The starting design was a 119-residue nanobody, modelled against a helical surface of a bacterial redox protein.

Target sequence: MATITATYLGDLRVESVHVASGARLITDAPVDNNGKGEGFSPTDLCATALASCAMTIIGIYGKMHDVDVTGTSIEVTKTMSANPRRIGKLEVVFTMPDREYTDKQKTMIERAAHTCPVHLSLHPDVEQVFTFHWKR

Starting nanobody: QVQLAETGGGLVQPGGARTLSCAASESIEDFFLTGWYRQAPGKPRELVAEILLNDAINYGDSLKGRFTISRDNAANTVNLQMNNLAPEDTALYYCNALVFKGSNFYEYWGQGTQVTVSS

This is the structural model for those sequences.
């Protein structure tokens, strides 16, 4: 059984379906690659996947150790490279909730983020930068 | 189901050393987290050490550098080297693991191995 099915809709748009759940998403080419810029591009999904994967791992580690990270906000900056056109850099900034965390908790949360499968799966030439802003 | 089996417990003299070993029924190279906990009589279970998939290590606060956790991929074990043991280290030592299976994570525990430090 396939994990994902997809259909080309024309106009550089693709609809993908997660087979087990029925969840859907549509990709569109970015404006600088002759798309309409009305949604996520395929490389935007890579950026989103990295951020959400790392955040999921942080959540799992936190739950295991009774460290509440609910309300973490994330900003991702994707920088493209040329020759050939590809993702060159993904910068992921985590703004952690306004709660008290020990230095050890901060250290282990930051280290845990780097264990996520997407981080480990991207081509090694993609620069991945994780930055954490701790309010306390 | 992942199964974890602890070995290496027993009676040890104060100041002595002992290595505990946790053998897993599946490859430990893919475990998100593997760790050692201990529970002394009348006390809550406490973290001794844990090691993440990327080799990040966390030690419990009370160990003062006397214990070392390591992963042995060839033996498929996660080991706890304990040095300079004292009576307060007497406890039942448990191995645990956190493993992704499909879209969920599952926590597994061993049966435990007793370490007793004689006076």
């Amino acid at each position: 059984m396939a994990t994902i099915t997809a259909t080309y809709l024309g106009d550089l748009r693709v609809e993908s379906v997660h087979v087990a759940s029925g969840a859907r998403l549509i990709t569109d080419a970015p404006v600088d690659n002759n798309g309409k810029g009305e949604g996520f591009s395929p490389t935007d999904l890579c950026a989103t996947a990295l951020a959400s994967c790392a955040m999921t791992i942080i959540g799992i580690y936190g739950k295991m150790h009774d460290v509440d990270v609910t309300g973490t906000s994330i900003e991702v900056t994707k920088t493209m490279s040329a020759n050939p056109r590809r993702i060159g850099k993904l910068e992921v900034v985590f703004t952690m909730p306004d709660r008290e965390y020990t230095d050890k908790q901060k250290t282990m949360i930051e280290r845990a983020a780097h264990t996520c499968p997407v981080h480990l799966s991207l081509h090694p030439d993609v620069e991945q930068v994780f930055t954490f802003h701790w309010k306390r | 189901q992942v199964q974890l089996a602890e070995t290496g417990g027993g009676l040890v003299q104060p100041g002595g050393a002992r290595t505990l070993s946790c053998a897993a029924s599946e490859s430990i190279e893919d475990f998100f987290l593997t760790g050692w906990y201990r529970q002394a009589p009348g006390k809550p279970r406490e973290l001794v050490a844990e090691i993440l998939l990327n080799d990040a290590i966390n030690y419990g606060d009370s160990l003062k550098g006397r214990f070392t956790i390591s992963r042995d991929n060839a033996a498929n074990t996660v080991n706890l080297q304990m040095n300079n043991l004292a009576p307060e280290d007497t406890a039942l030592y448990y191995c645990n693991a956190l493993v992704f299976k499909g879209s969920n994570f599952y926590e597994y525990w061993g049966q435990g191995t007793q370490v007793t430090v004689s006076s």

Numbering runs sequentially along each chain, not by an antibody scheme. Structures and outcomes alike were computed, so every effect on binding is a prediction rather than a measurement.

The nanobody's CDR1 and CDR3 lay against a largely hydrophobic patch formed by target Ile57, Ile60, Tyr61 and Met64. CDR2 ran along target Met108, Arg111, Ala112 and Thr115, while its Glu50 hydrogen-bonded to target Tyr61 and His65. At the edge, framework Asp61 formed a salt bridge with target Lys104. All mutations below are in the nanobody, each made on the running best.

## Mutant 1: Phe32Trp

Phe32, in CDR1, rested on target Ile57 and Thr115. Replacing it with tryptophan was predicted to help binding, and this became the running best. Trp32 kept target Ile57, reached Ile60 and Tyr61, and hydrogen-bonded to Thr115; binder Asn58 also gained a hydrogen bond to target Tyr61. The indole probably suits this spot because it pairs a broad hydrophobic face with an NH donor.

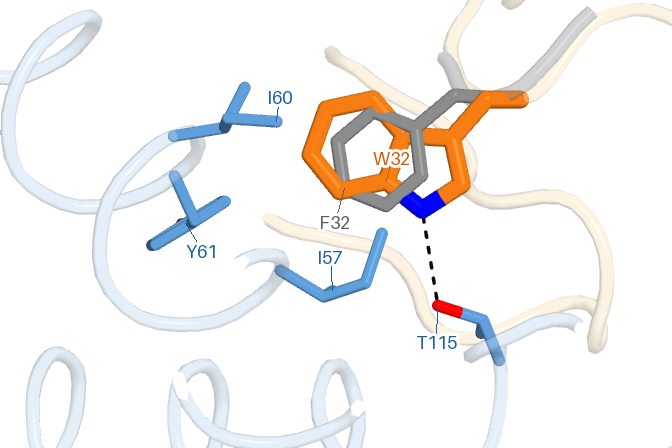
Phe32Trp beside target Ile57, Ile60, Tyr61 and Thr115, with the old side chain gray, the new one orange and target residues blue. Only one of the repeated predictions is pictured each time, with dashes for its possible hydrogen bonds; a bond that most other predictions lack is treated as absent in the text.

## Mutant 2: Ile57Thr, Asn58Ala

In CDR2, the binder's Ile57 only grazed target Met108 and Arg111, while Asn58 touched Met108 and hydrogen-bonded to Tyr61. The modelled interface was plausibly more stable after these mutations, and both were carried forward. Thr57 stayed peripheral, and Ala58 gave up the hydrogen bond but lay against target Lys104 and Met108. Binder Leu47, Glu50 and Leu52 gained contacts with target His65, Met108 and Arg111 respectively, though Leu33 lost target Met64. CDR2 may have settled closer, but neither mutation can be credited alone.

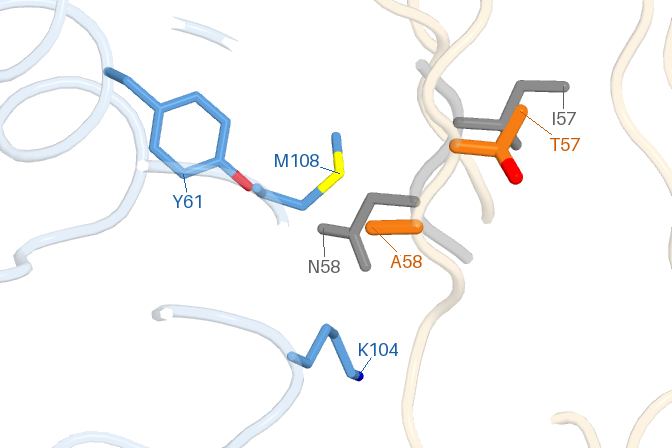
Asn58Ala and Ile57Thr with target Tyr61, Lys104 and Met108.

## Mutant 3: Leu52Gln

CDR2's Leu52 sat on target Met108, Arg111 and Ala112. In the prediction, the glutamine mutant fell far short of the running best. Gln52 hydrogen-bonded to the backbone of target Met108 and Ala112 but lost Arg111, and binder Leu47 left target His65. Burying an amide probably cost more than the new bonds repaid, since a helical backbone is already largely satisfied.

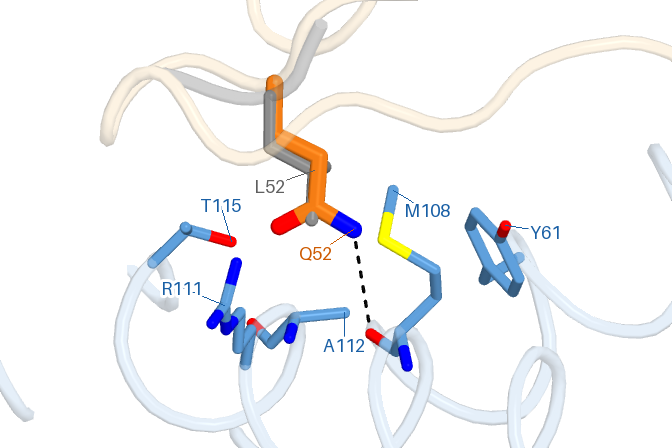
Leu52Gln among target Met108, Arg111, Ala112 and Thr115.

## Mutant 4: Trp32Met, Glu50Ser, Ala56Phe

Trp32 covered the hydrophobic patch, Glu50 bonded to target Tyr61 and His65, and Ala56 in CDR2 touched target Met108 and Arg111. With these mutations, predicted association deteriorated sharply, and no reliable binding mode emerged. Loss of the indole, a serine too short to replace glutamate, or crowding by phenylalanine could each be responsible.

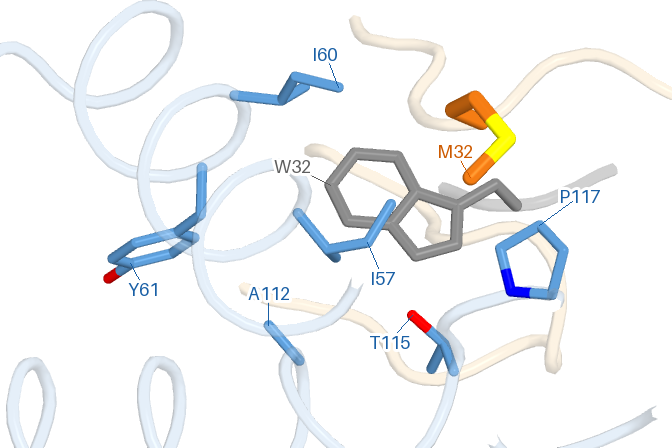
Trp32Met with target Ile57, Ile60, Tyr61 and Thr115.

## Mutant 5: Leu52Ile, Asn54Ile, Phe105Leu

Leu52 lay on the helix carrying target Arg111, where CDR2's Asn54 bonded to the backbone and touched Thr115. Phe105, in CDR3, covered target Ile57 and Ile60. Per the model, this trio probably lowered affinity greatly, leaving the nanobody's placement uncertain. Isoleucine cannot reproduce asparagine's side-chain hydrogen bond, and the other swaps may have spoiled the fit despite remaining hydrophobic.

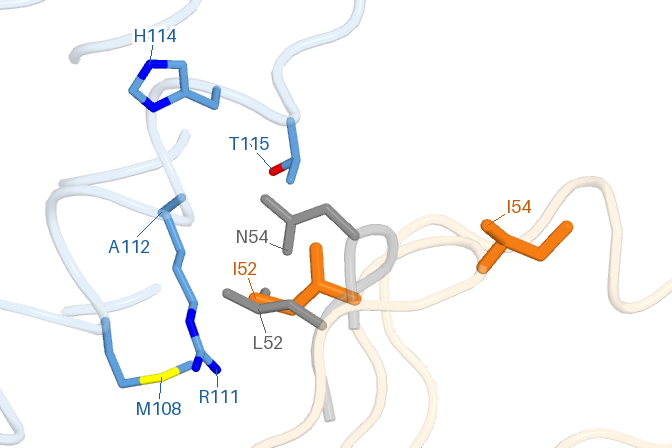
Leu52Ile and Asn54Ile near target Met108, Arg111, Ala112 and Thr115.

## Mutant 6: Leu98Glu, Phe105Val

Both positions are in CDR3, with Leu98 against target Met64 and Phe105 against target Ile57 and Ile60. The model indicated a much weaker interface and did not settle on a pose. A carboxylate beside methionine and reduced cover over the isoleucines both seem poorly suited to this nonpolar surface.

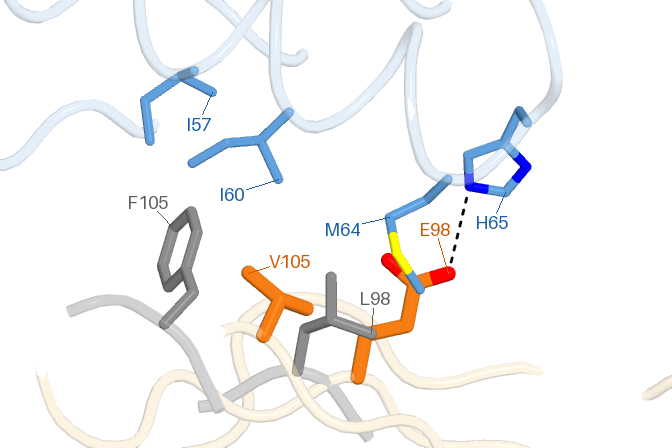
Phe105Val and Leu98Glu facing target Ile57, Ile60, Met64 and His65.

## Mutant 7: Tyr59Phe

Tyr59, in CDR2, hydrogen-bonded to target Lys104 through its own backbone. The mutation neither helped nor hurt predicted binding appreciably, and tyrosine was retained. Phe59 made the same backbone bond, which would explain why the hydroxyl mattered so little.

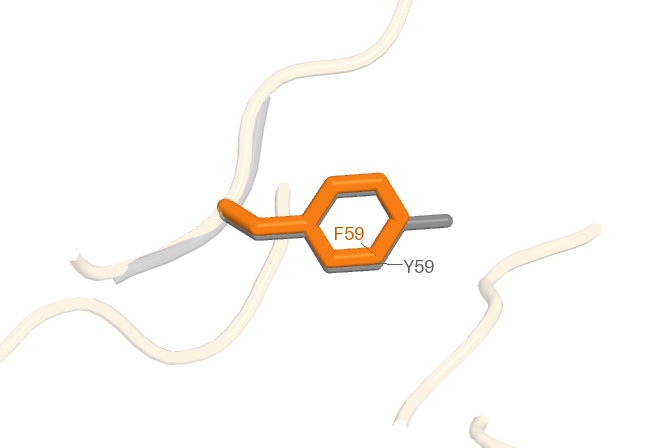
Tyr59Phe, with no target residue close enough to be drawn.

## Mutant 8: Leu33Lys

Leu33, in CDR1, leaned on target Tyr61. With lysine there, the modelled interface was plausibly far less stable, and no dependable pose was found. As the only mutation, it suggests that this position tolerates positive charge poorly, perhaps because the amine would be shielded from water.

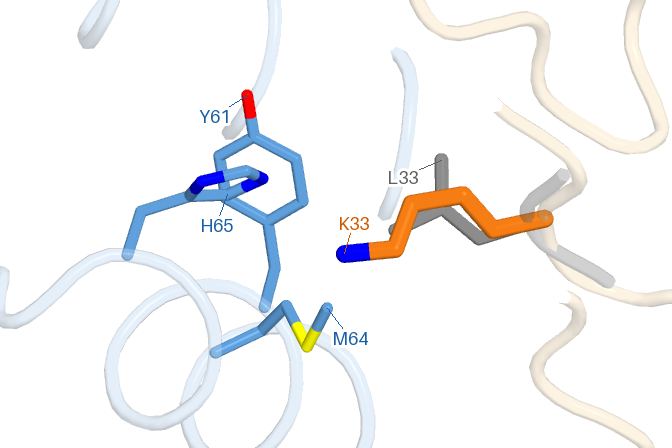
Leu33Lys laid onto the earlier design's pose, beside target Tyr61, Met64 and His65.

## Mutant 9: Leu52Tyr, Leu53Met, Asn54Asp

These consecutive CDR2 residues followed the target helix from Met108 to Thr115, with Leu53 touching Thr115. The mutant was predicted to underperform the running best by a wide margin and could not be placed convincingly. Tyrosine may be too bulky at position 52, and aspartate cannot donate a hydrogen bond to a backbone carbonyl. Methionine's effect could not be separated from theirs.

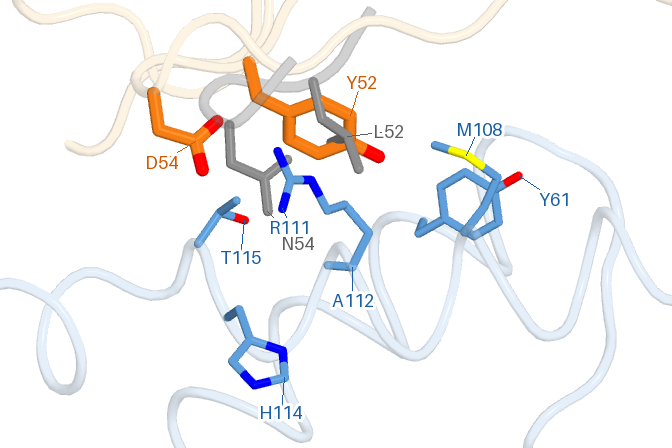
Leu52Tyr and Asn54Asp against target Met108, Arg111, Ala112 and Thr115.

## Mutant 10: Leu33Lys, Leu52Val, Asn54Thr

Leu33 touched target Tyr61, while Leu52 and Asn54 flanked target Arg111. Computed association seemed to deteriorate severely, with no well-defined complex. Leu33Lys had done as much alone, so this says little about valine or threonine.

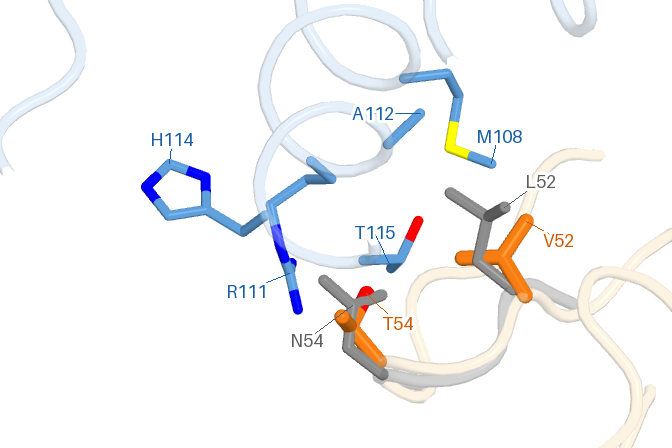
Asn54Thr and Leu52Val laid onto the earlier design's pose, near target Met108, Arg111, Ala112 and Thr115.

## Mutant 11: Trp32Asn, Tyr59Phe, Phe105Asn

Trp32 and Phe105 shared target Ile57 and Ile60, and Tyr59's backbone bonded to target Lys104. According to the model, affinity probably dropped steeply, and the pose was unresolved. Since Tyr59Phe alone was neutral, the likelier cause was exchanging aromatic rings for small amides over the hydrophobic patch.

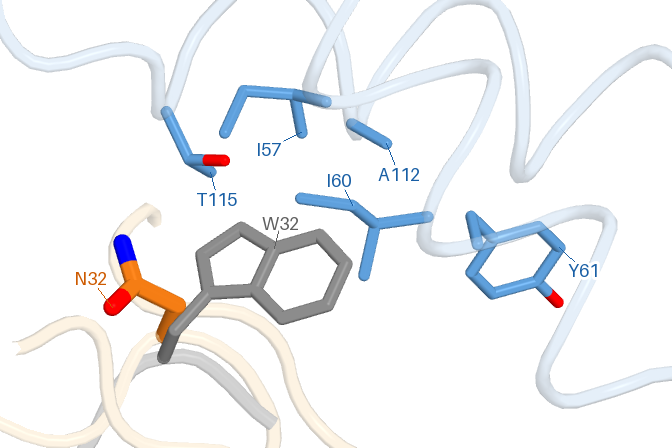
Trp32Asn with target Ile57, Ile60, Tyr61 and Thr115.

## Mutant 12: Trp32Leu, Glu50Ile, Phe100Tyr

Trp32 and Glu50 hydrogen-bonded to target Thr115 and to Tyr61 and His65 respectively, while CDR3's Phe100 touched target Ile57 and Pro117. The model had these mutations weakening the interface greatly, with no credible docking arrangement. Neither leucine nor isoleucine can supply those hydrogen bonds, which may explain the result; the tyrosine's part is unknown.

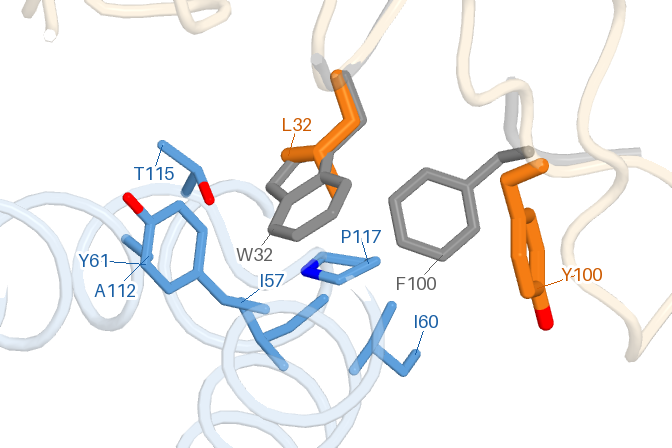
Trp32Leu and Phe100Tyr laid onto the earlier design's pose, by target Ile57, Ile60, Tyr61, Thr115 and Pro117.

## Mutant 13: Ala56Asp

Ala56 was tucked against target Met108 and Arg111. Aspartate hurt predicted binding substantially. Asp56 still touched target Arg111, but formed no salt bridge and lost Met108. Binder Glu50 also lost target Met108, and Asn54 lost its bond to the backbone of target Arg111. The larger, charged group apparently disturbed the seating of CDR2, despite the opposite charge nearby.

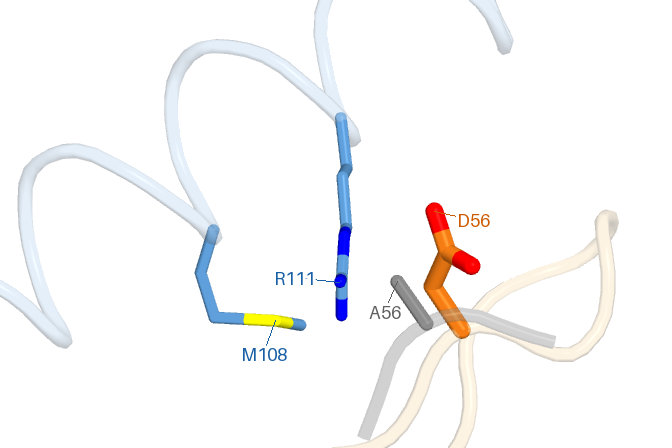
Ala56Asp next to target Met108 and Arg111.

## Mutant 14: Glu50Asp, Thr57Ala, Phe105Gly

Glu50 reached target Tyr61 and His65, Thr57 skimmed target Met108, and Phe105 covered target Ile57 and Ile60. The predicted interface was plausibly much less stable, and the nanobody had no clear position. Aspartate may keep the charge without the necessary reach, while glycine removes a whole ring and could loosen CDR3.

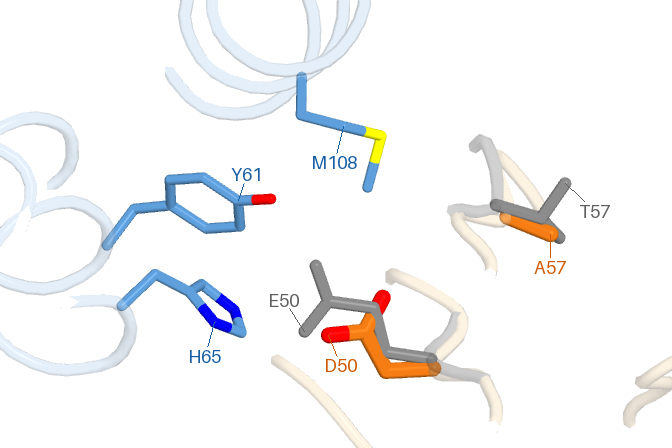
Glu50Asp and Thr57Ala laid onto the earlier design's pose, with target Tyr61, His65 and Met108.

## Mutant 15: Glu50Pro, Ala58Ser, Leu98Ile

Glu50 bonded to target Tyr61 and His65, Ala58 met target Lys104 and Met108, and Leu98 met target Met64. This mutant was computed to perform far below the running best, without a trustworthy pose. Proline is the natural suspect, as it removes the carboxylate and could distort the strand, though it was not tested alone.

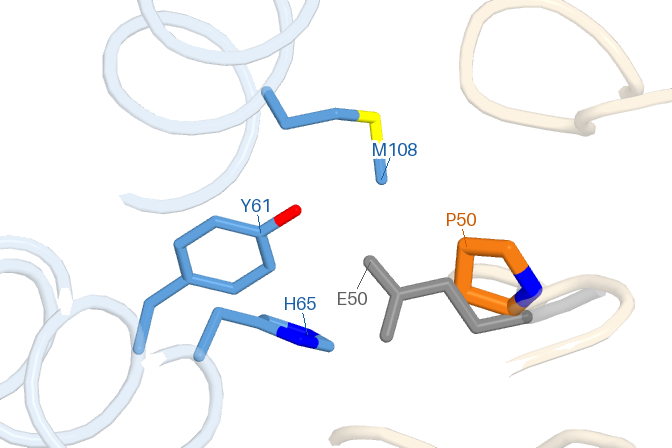
Glu50Pro laid onto the earlier design's pose, facing target Tyr61, His65 and Met108.

## Mutant 16: Glu50Ser, Asn54His, Ala58Glu

Glu50 and Asn54 supplied hydrogen bonds to the target's Tyr61, His65 and Arg111, and Ala58 sat close to its Lys104 and Met108. Modelled association seemed to worsen drastically, and no binding mode was convincing. Altering both polar anchors while enlarging a closely fitted alanine may have been more than CDR2 could accommodate.

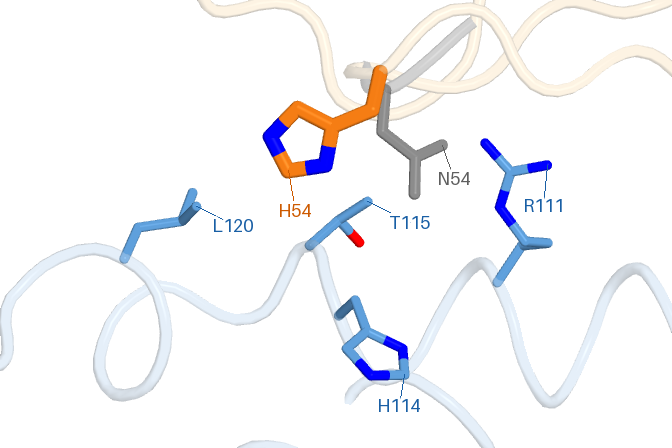
Asn54His laid onto the earlier design's pose, near target Arg111, His114, Thr115 and Leu120.

## Mutant 17: Leu53Met, Leu98Ala, Glu107Gln

Leu53 touched target Thr115, and both Leu98 and Glu107 in CDR3 touched target Met64. Per the model, these mutations probably boosted affinity, and the mutant became the running best. Met53 and Ala98 kept their partners, while Gln107 only brushed target Met64. Binder Trp32 and Leu33 gained target Met64 and Phe100 gained target Ile60, although Leu47 lost target His65. Less bulk and charge around Met64 may have let the loops close in, but the individual contributions are unknown.

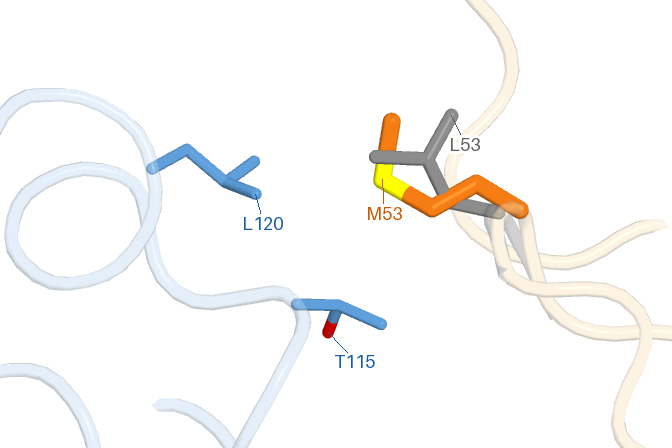
Leu53Met beside target Thr115 and Leu120.

## Mutant 18: Met53Ile, Ala58Asn, Val99Ala

Met53 lay on target Thr115 and Ala58 on target Lys104 and Met108, whereas CDR3's Val99 had no consistent target contact. The model indicated a weaker interface, so none of these was kept. Ile53 retained target Thr115, Ala99 made no lasting contact, and Asn58 held only target Met108. Binder Gln107 moved closer to target Met64, but Leu33 no longer touched target Tyr61, and Glu50 lost its packing against target His65. This fits a preference for alanine at position 58 without proving it.

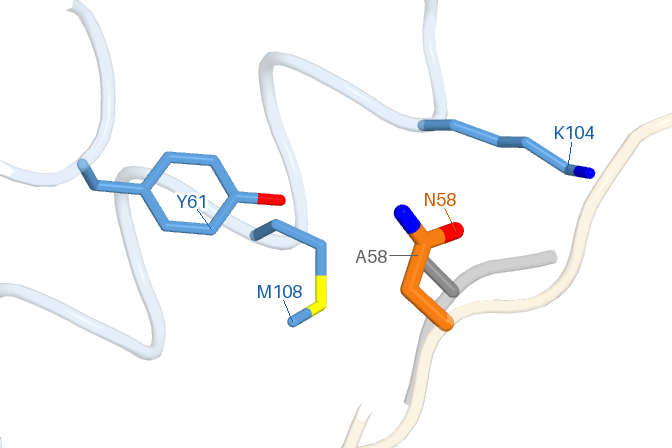
Ala58Asn with target Tyr61, Lys104 and Met108.

## The final design and what the target favors

The best design overall was mutant 17, carrying Phe32Trp, Leu53Met, Ile57Thr, Asn58Ala, Leu98Ala and Glu107Gln. Its interface was modelled with confidence, and it was predicted to bind far better than the start.

Final nanobody: QVQLAETGGGLVQPGGARTLSCAASESIEDFWLTGWYRQAPGKPRELVAEILMNDATAYGDSLKGRFTISRDNAANTVNLQMNNLAPEDTALYYCNAAVFKGSNFYQYWGQGTQVTVSS

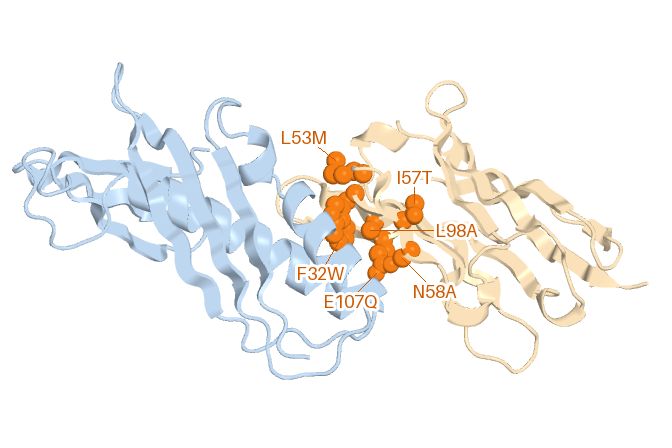
The whole final complex, with the target pale blue, the nanobody pale orange and the side chains that differ from the start as orange spheres.

The predictions favor broad nonpolar cover over target Ile57, Ile60, Tyr61 and Met64. The best-supported choice is tryptophan at binder position 32, which also hydrogen-bonds to target Thr115, backed by Leu33, Phe100 and Phe105. Along the other helix, they favor binder Leu52 against target Met108, Arg111 and Ala112, with small side chains at 56 and probably 58. Alanine sufficed at 98, and methionine fitted at 53.

The favored designs all kept binder Glu50 for target Tyr61 and His65, Asn54 for target Arg111, and Asp61 for target Lys104. However, Glu50, Asn54, Phe100 and Phe105 were changed only in combinations, and Asp61 never, so their importance is inferred. Position 59 binds through its backbone and accepted either tyrosine or phenylalanine.

The clearest things to avoid are charged or polar groups at the binder's snug nonpolar positions: lysine at 33, glutamine at 52 and aspartate at 56. In these predictions, neither added hydrogen bonds nor a nearby opposite charge made up for disturbed packing.